Biochemist: What are we starting from?

Structural biologist: A nanobody against a bacterial core-binding (CB) domain-containing protein. Both the structures and the binding outcomes are computational estimates, with no measurement behind them.

Biochemist: Here are the sequences, each numbered sequentially along its chain.

Target: MCCTASKEAVHRTVQSYRDAWRLFLRFTAKRRKRPVADLELEDFTEADVLSFLNHIEHERHSTTITRNCRLAALRSFFSFVAEHEPLAAKQCAEVLHVPFKLAWLDSL

Starting nanobody: QVQLVESGGGSVQAGGSLRLSCAASGSQGMIFDMGWYRQAPGKQRELVAAISHKGKQSYADFVKGRFTISRDNAKNTVYLQMNSLKPEDTAVYYCKAFSFEIDAFSFGFSYWGQGTQVTVSS

In silico complex, binder last:
Amino acid sequence: MCCTASKEAVHRTVQSYRDAWRLFLRFTAKRRKRPVADLELEDFTEADVLSFLNHIEHERHSTTITRNCRLAALRSFFSFVAEHEPLAAKQCAEVLHVPFKLAWLDSL
Amino acid sequence: QVQLVESGGGSVQAGGSLRLSCAASGSQGMIFDMGWYRQAPGKQRELVAAISHKGKQSYADFVKGRFTISRDNAKNTVYLQMNSLKPEDTAVYYCKAFSFEIDAFSFGFSYWGQGTQVTVSS
């Protein structure tokens, strides 16, 4: 269940998270050499998240701010799953420990 | 429009058995990941057992082999067989359903039943 918030703020947040999620899905499908439709919840591990973040940072040249935005979106998804699917609790906890990077690293 | 209806609760003496059922209606053929939770007066709701749409099971530590979760996908129903019941098992038992949606507008849906009372007398 989502909290009530202004429709505009909730819509922009949902859109941003859906965009990050879709990028992650396409990356994971390619990495695992499987169609997106064949992926299941247990296929989204900490290793897949770390590989995705590395890919966007080093191959797509995303800033640290963009990387952290993508990670925040993914963490929101895994937090939601952890609340609703006890069978995935350990998997979600591992993703939720992936740290954000400090933004000033891009200036070095 | 998904509704979860629990049944099978009641009163039993310690050492007895009960079988809870949770039937999902309005699911339009969707097979949920399902779970049983319980809440005793003055306590927080806690997981008892869960079963995935593929049949993978998980149990809380306090269950220790006394309870068994199972499902009948044709009836979209999940069961909790509770054996060797103790007074500590007295609680309202809730059924929960969850469906992960890989491309849904949200990441998934969850639903709760209204609960069924289990009372274990010493």

How does it sit?

Structural biologist: The binder's CDR3 lays F98, F100, I102 and F107 against a largely hydrophobic, helical face that includes the target's W21, L25, L41, F44, F77 and F80. Binder residues L47, A50 and S58 meet target P86 and L87, while K54 forms a salt bridge with target E40.

Biochemist: The first step is G108N in CDR3, where the binder's glycine grazes target F80. What happens?

Structural biologist: It is predicted to weaken binding, and no reliable pose emerges. The loop may depend on glycine's backbone freedom.

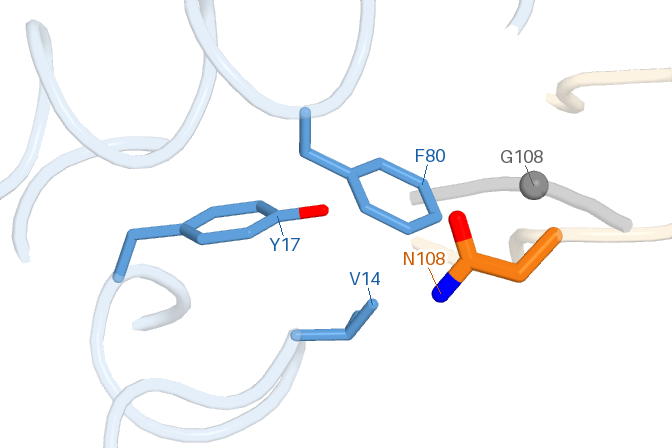
G108N near target V14, Y17 and F80, with the old residue gray, the new one orange and target residues blue. Only one of the repeated predictions is pictured each time, with dashes for its possible hydrogen bonds; a bond that most other predictions lack is treated as absent in the text.

Biochemist: And D103S? That CDR3 aspartate lightly touches target L25 and V36.

Structural biologist: Predicted binding is essentially unchanged, so the parent sequence stays. Serine brushes target W21, and binder I102 loses its backbone hydrogen bond to W21. The aspartate seems to contribute little in this pose.

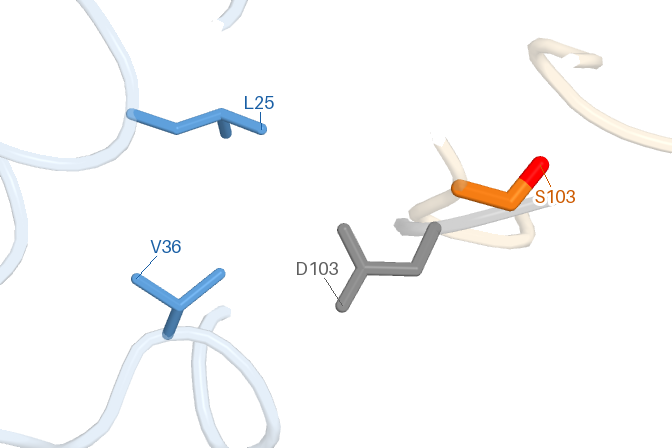
D103S with target L25 and V36.

Biochemist: What about S58L in CDR2, where serine rests against target L87?

Structural biologist: The modelled interface improves, and this becomes the parent sequence. Leucine reaches both P86 and L87, probably covering that nonpolar patch better than a small polar side chain can. The pose shifts, and binder I102 gives up its hydrogen bond to W21.

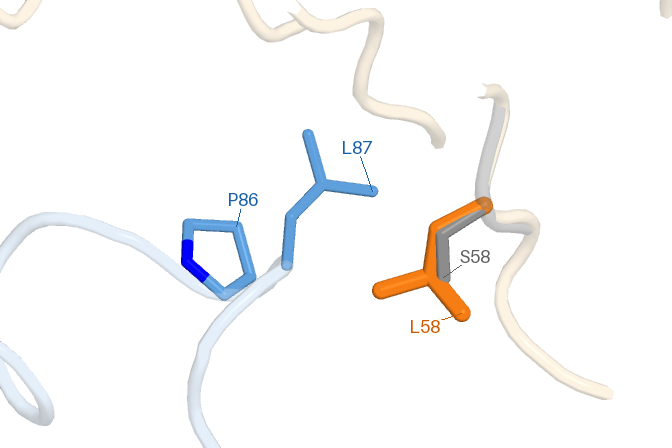
S58L with target P86 and L87, the old binder overlaid on the new pose.

Biochemist: Next come F100I, E101P and G108S. F100 lies against target L41, F44 and F77, E101 has no stable contact, and G108 skims F80.

Structural biologist: This comes out behind in the prediction. In a shifted pose, isoleucine meets W21 and F77 but misses L41 and F44, and neither proline nor serine holds a contact. Losing the ring's reach could explain it, though the other swaps may hamper the loop.

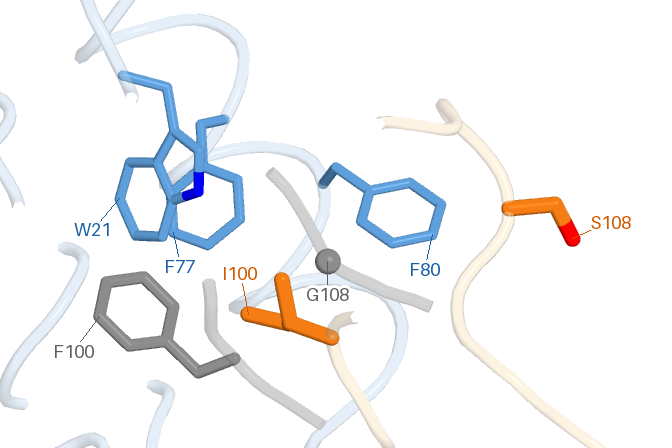
F100I and G108S with target W21, F77 and F80, the old binder overlaid on the new pose.

Biochemist: How about A50L, F107W and F109I? A50 touches target L87, F107 nestles against W21, F77 and F80, and F109 has no lasting partner.

Structural biologist: The modelled interface deteriorates sharply, leaving no dependable pose. Larger side chains at 50 and 107 might crowd existing contacts, but the effects can't be separated.

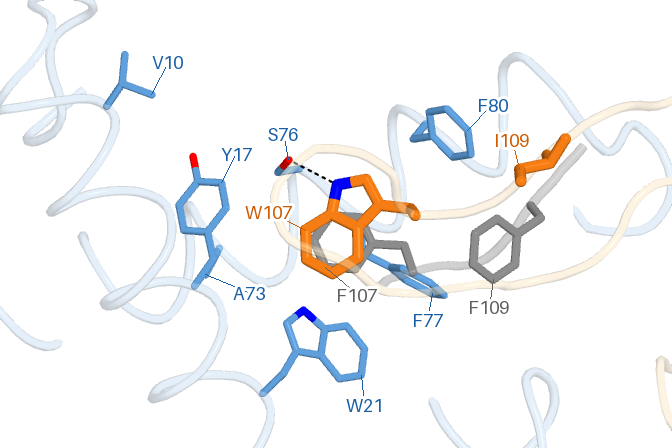
F107W and F109I among target residues including Y17, W21, F77 and F80.

Biochemist: Then S52P, F100Y and F105D? S52 grazes target L87, F100 contacts L41, F44 and F77, and F105 leans on R18.

Structural biologist: That is a far poorer predicted binder, with no trustworthy pose. Burying tyrosine's hydroxyl, stiffening CDR2 with proline or trading a ring for a charge could each be costly.

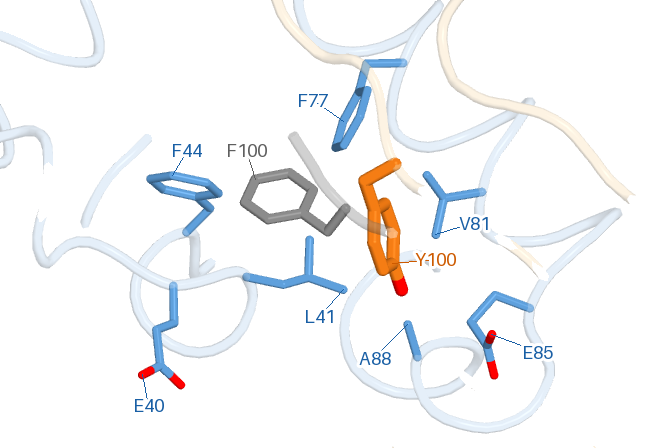
F100Y among target residues including L41, F44 and F77.

Biochemist: What does D33S do alone? This CDR1 aspartate presses against target E85, which is also negative.

Structural biologist: It is predicted to bind more weakly. Serine hydrogen-bonds to E85, but the pose moves: binder F32 gains target L41, while F100 loses L41, F107 loses F77, and K54 loses the parent's salt bridge to E42. Those losses apparently outweigh relieving the repulsion.

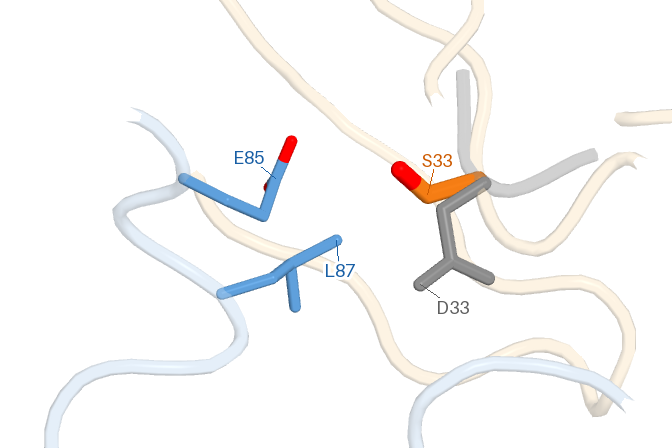
D33S with target E85 and L87, the old binder overlaid on the new pose.

Biochemist: And D33H with A50V and L58I? D33 adjoins target E85, A50 touches L87, and L58 covers P86 and L87.

Structural biologist: It falls far behind in the prediction. Histidine hydrogen-bonds to E42, and all three new residues touch L87, but isoleucine misses P86. The pose shifts, costing binder K54 its bridge and F98 its contact with H84. Added bulk around L87 may displace the binder.

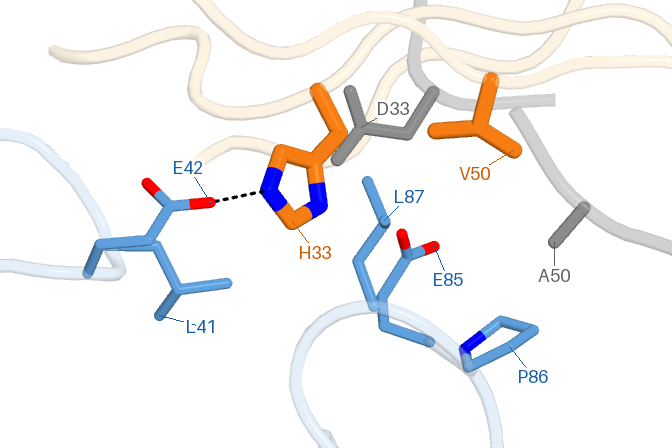
D33H and A50V with target L41, E42, E85, P86 and L87.

Biochemist: Now F107E, G108Y and S110D. F107 sits against target W21, F77 and F80, G108 brushes F80, and S110 hydrogen-bonds to H84.

Structural biologist: The modelled interface deteriorates. The binder repositions, with tyrosine against F80 and H84, but glutamate finds no stable partner and aspartate only grazes H84. Tyrosine's gains probably can't repay removing a ring from the aromatic patch and losing the hydrogen bond.

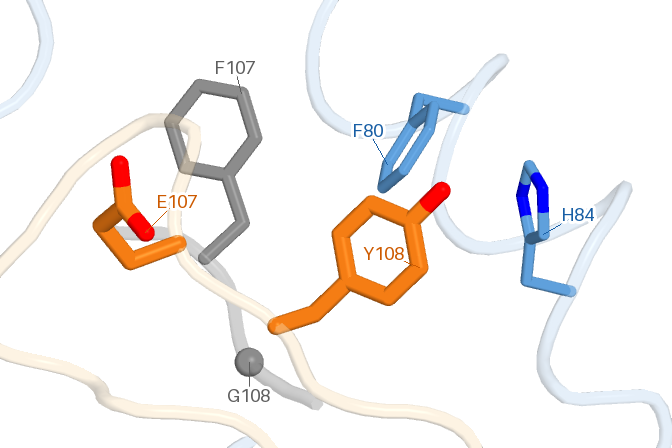
F107E and G108Y with target F80 and H84, the old binder overlaid on the new pose.

Biochemist: What of D33G, F107D and Y111T? D33 is beside target E85, F107 is on that aromatic patch, and Y111 has no regular contact.

Structural biologist: They are predicted to weaken binding greatly, and no convincing pose remains. A carboxylate is plausibly a poor substitute among aromatic rings, though position 107 doesn't change alone.

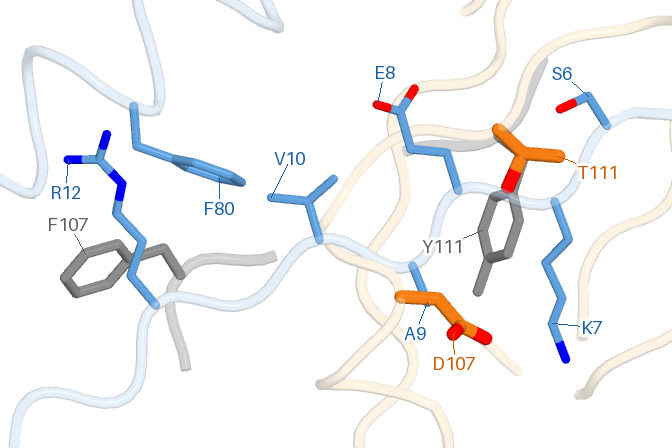
F107D and Y111T with target residues including V10, R12 and F80, the variant overlaid on the earlier pose.

Biochemist: And K56R in CDR2, where lysine lies along target L87?

Structural biologist: It comes out level in the prediction, and the parent sequence stays. Arginine keeps that contact and hydrogen-bonds to the L87 backbone, but binder L58 loses L87. The gain and loss may cancel.

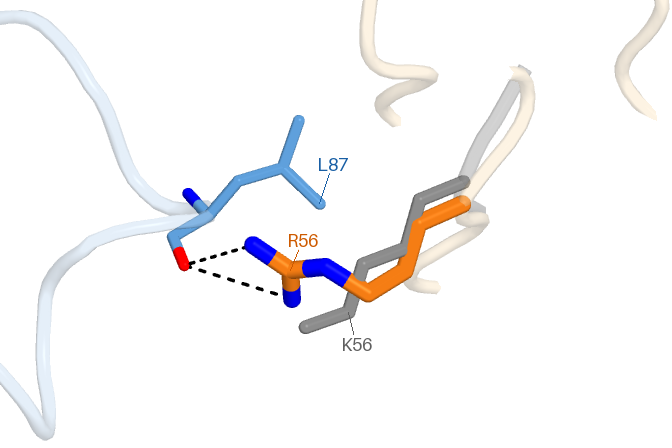
K56R with target L87.

Biochemist: What about S106G? That CDR3 serine makes no consistent target contact.

Structural biologist: Predicted binding is about the same, so it isn't kept. Glycine skims W21 and F77, and binder I102 regains its backbone hydrogen bond to W21. That bond alone doesn't appear decisive.

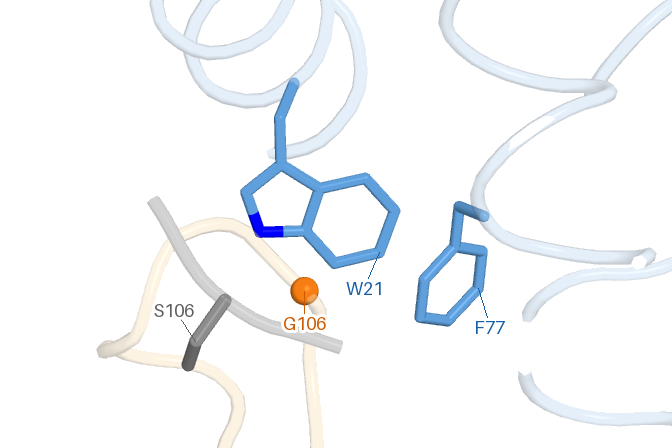
S106G with target W21 and F77, the old binder overlaid on the new pose.

Biochemist: Next are K96Y, F109T and Y111D, all in CDR3. K96 touches target H84 and hydrogen-bonds to its side chain and backbone. The other two lack steady contacts.

Structural biologist: This is predicted to bind much more tightly and becomes the parent sequence. Tyrosine hydrogen-bonds to E85 and rests on P86, threonine meets H84, and aspartate has no stable partner. The pose shifts: binder F98 exchanges F80 for L41, D33 reaches L87, and I102 hydrogen-bonds to W21, although K56 loses L87 and L58 loses P86. Tyrosine's ring and hydroxyl seem suited to a nonpolar proline beside an acid, but the credit belongs to the swaps together.

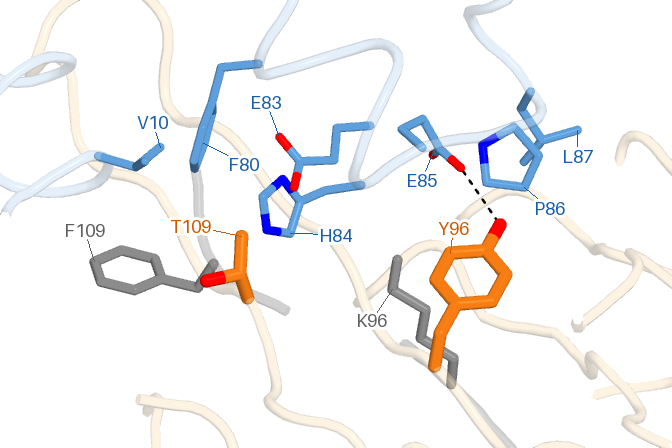
K96Y and F109T among target residues including H84, E85 and P86.

Biochemist: What follows from Y96H, F98Q and D103E? Y96 engages target E85 and P86, and F98 touches L41, H84 and E85. D103 now contacts V36 and forms a salt bridge with R26.

Structural biologist: The modelled interface deteriorates badly, with no credible pose. Glutamate preserves the charge, so I suspect the smaller, more polar replacements at 96 and 98, though neither is isolated.

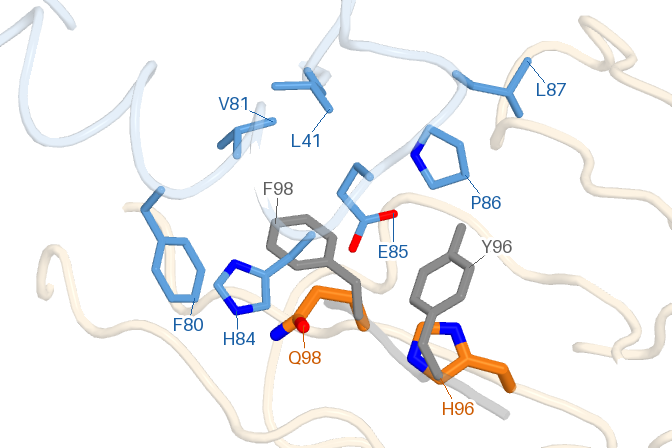
F98Q and Y96H among target residues including L41, H84, E85 and P86.

Biochemist: And H53S, K54R and F105D? H53 hydrogen-bonds to target E40, K54 pairs with the same acid, and F105 now spans V14, Q15, R18, W21 and F77.

Structural biologist: It is a much poorer predicted binder. Serine keeps the hydrogen bond, arginine bridges to E40 and D43 while nearing the positive R34, and aspartate pairs with R18. But the pose shifts and binder I102 loses W21 and L39. The new salt bridges probably can't replace the lost hydrophobic packing.

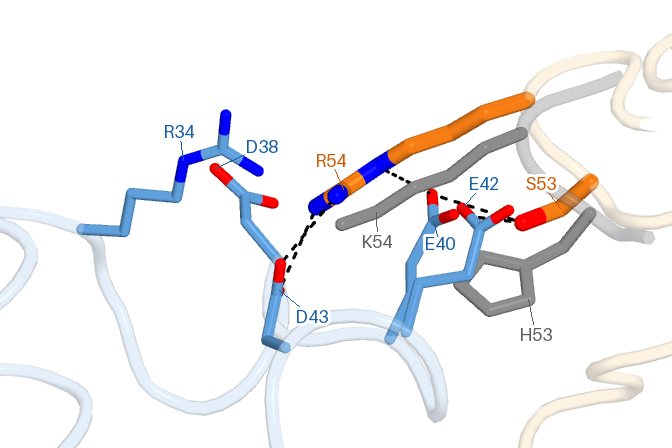
K54R and H53S with target R34, D38, E40, E42 and D43, the old binder overlaid on the new pose.

Biochemist: How about I102V, F105L and T109M? I102 hydrogen-bonds to target W21 and fits among W21, L25, V36, L39, E40, L41 and F44. F105 covers the patch around R18 and W21, and T109 touches H84.

Structural biologist: Predicted binding holds roughly steady, and the parent sequence stays. Valine retains L25, L39, E40 and F44, and leucine keeps only W21. Methionine spans F80 and H84, and binder L58 regains P86, perhaps offsetting the smaller side chains.

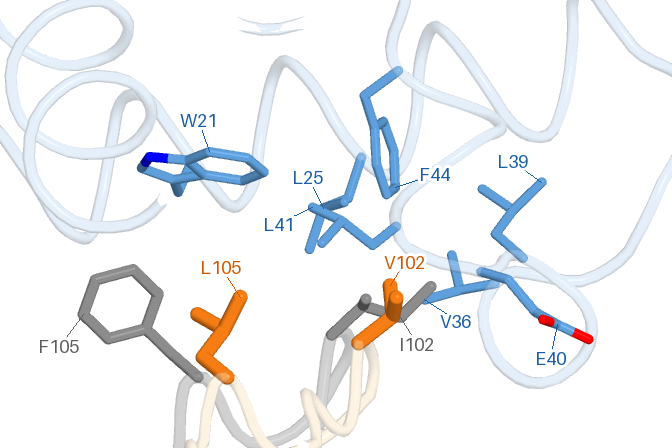
I102V and F105L with target W21, L25, V36, L39, E40, L41 and F44.

Biochemist: And Y96E, F100M and I102W? Y96 meets target E85 and P86, F100 touches W21, L41 and F77, and I102 fills the site around L25 and F44.

Structural biologist: Together they are predicted to weaken binding severely. Glutamate hydrogen-bonds to H84 but leaves E85 and P86, and methionine retains only L41. Tryptophan reaches F77 and hydrogen-bonds to the L39 backbone, yet loses W21. An acid near E85, a missing ring at 100 and excess bulk at 102 could all contribute.

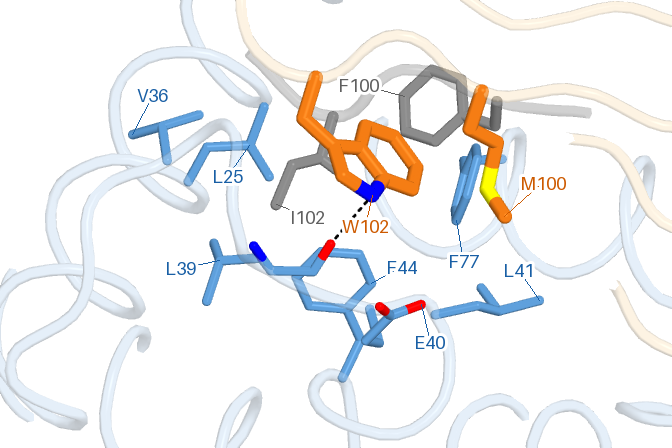
I102W and F100M with target L25, V36, L39, E40, L41, F44 and F77.

Biochemist: Which design is best overall?

Structural biologist: The one carrying S58L, K96Y, F109T and Y111D. It is a far better predicted binder than the start, with a confidently modelled interface.

Final nanobody: QVQLVESGGGSVQAGGSLRLSCAASGSQGMIFDMGWYRQAPGKQRELVAAISHKGKQLYADFVKGRFTISRDNAKNTVYLQMNSLKPEDTAVYYCYAFSFEIDAFSFGTSDWGQGTQVTVSS

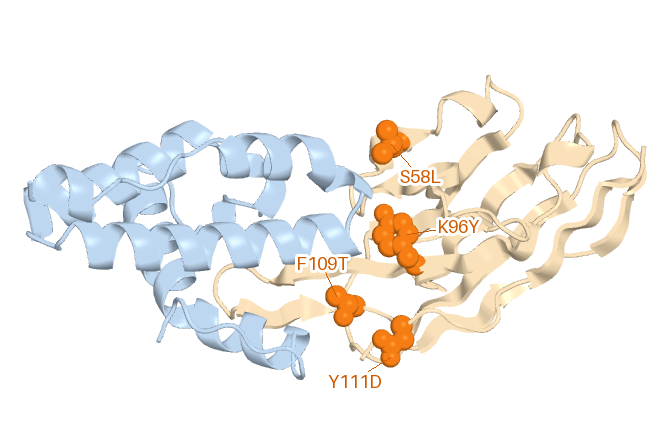
The final complex, target pale blue and binder pale orange, with side chains that differ from the start as orange spheres.

Biochemist: So what does this target want?

Structural biologist: The predictions favor a hydrophobic CDR3 spread across the target's W21, L41, F44, F77 and F80 face. That means phenylalanines at binder positions 98, 100 and 107, a branched aliphatic residue at 102, and a hydrophobe at 105. They also favor leucine at 58 against target L87, and tyrosine at 96 against E85 and P86, accompanied by T109 and D111. At the rim, binder H53 and K54 engage target E40, and D103 pairs with R26.

They disfavor replacing G108, or D33 despite its acidic neighbor. Designs with acids at 96, 105 or 107, or more bulk at 50, 102 or 107, also fall behind, though always alongside other swaps. New polar contacts don't appear to pay when they cost hydrophobic packing.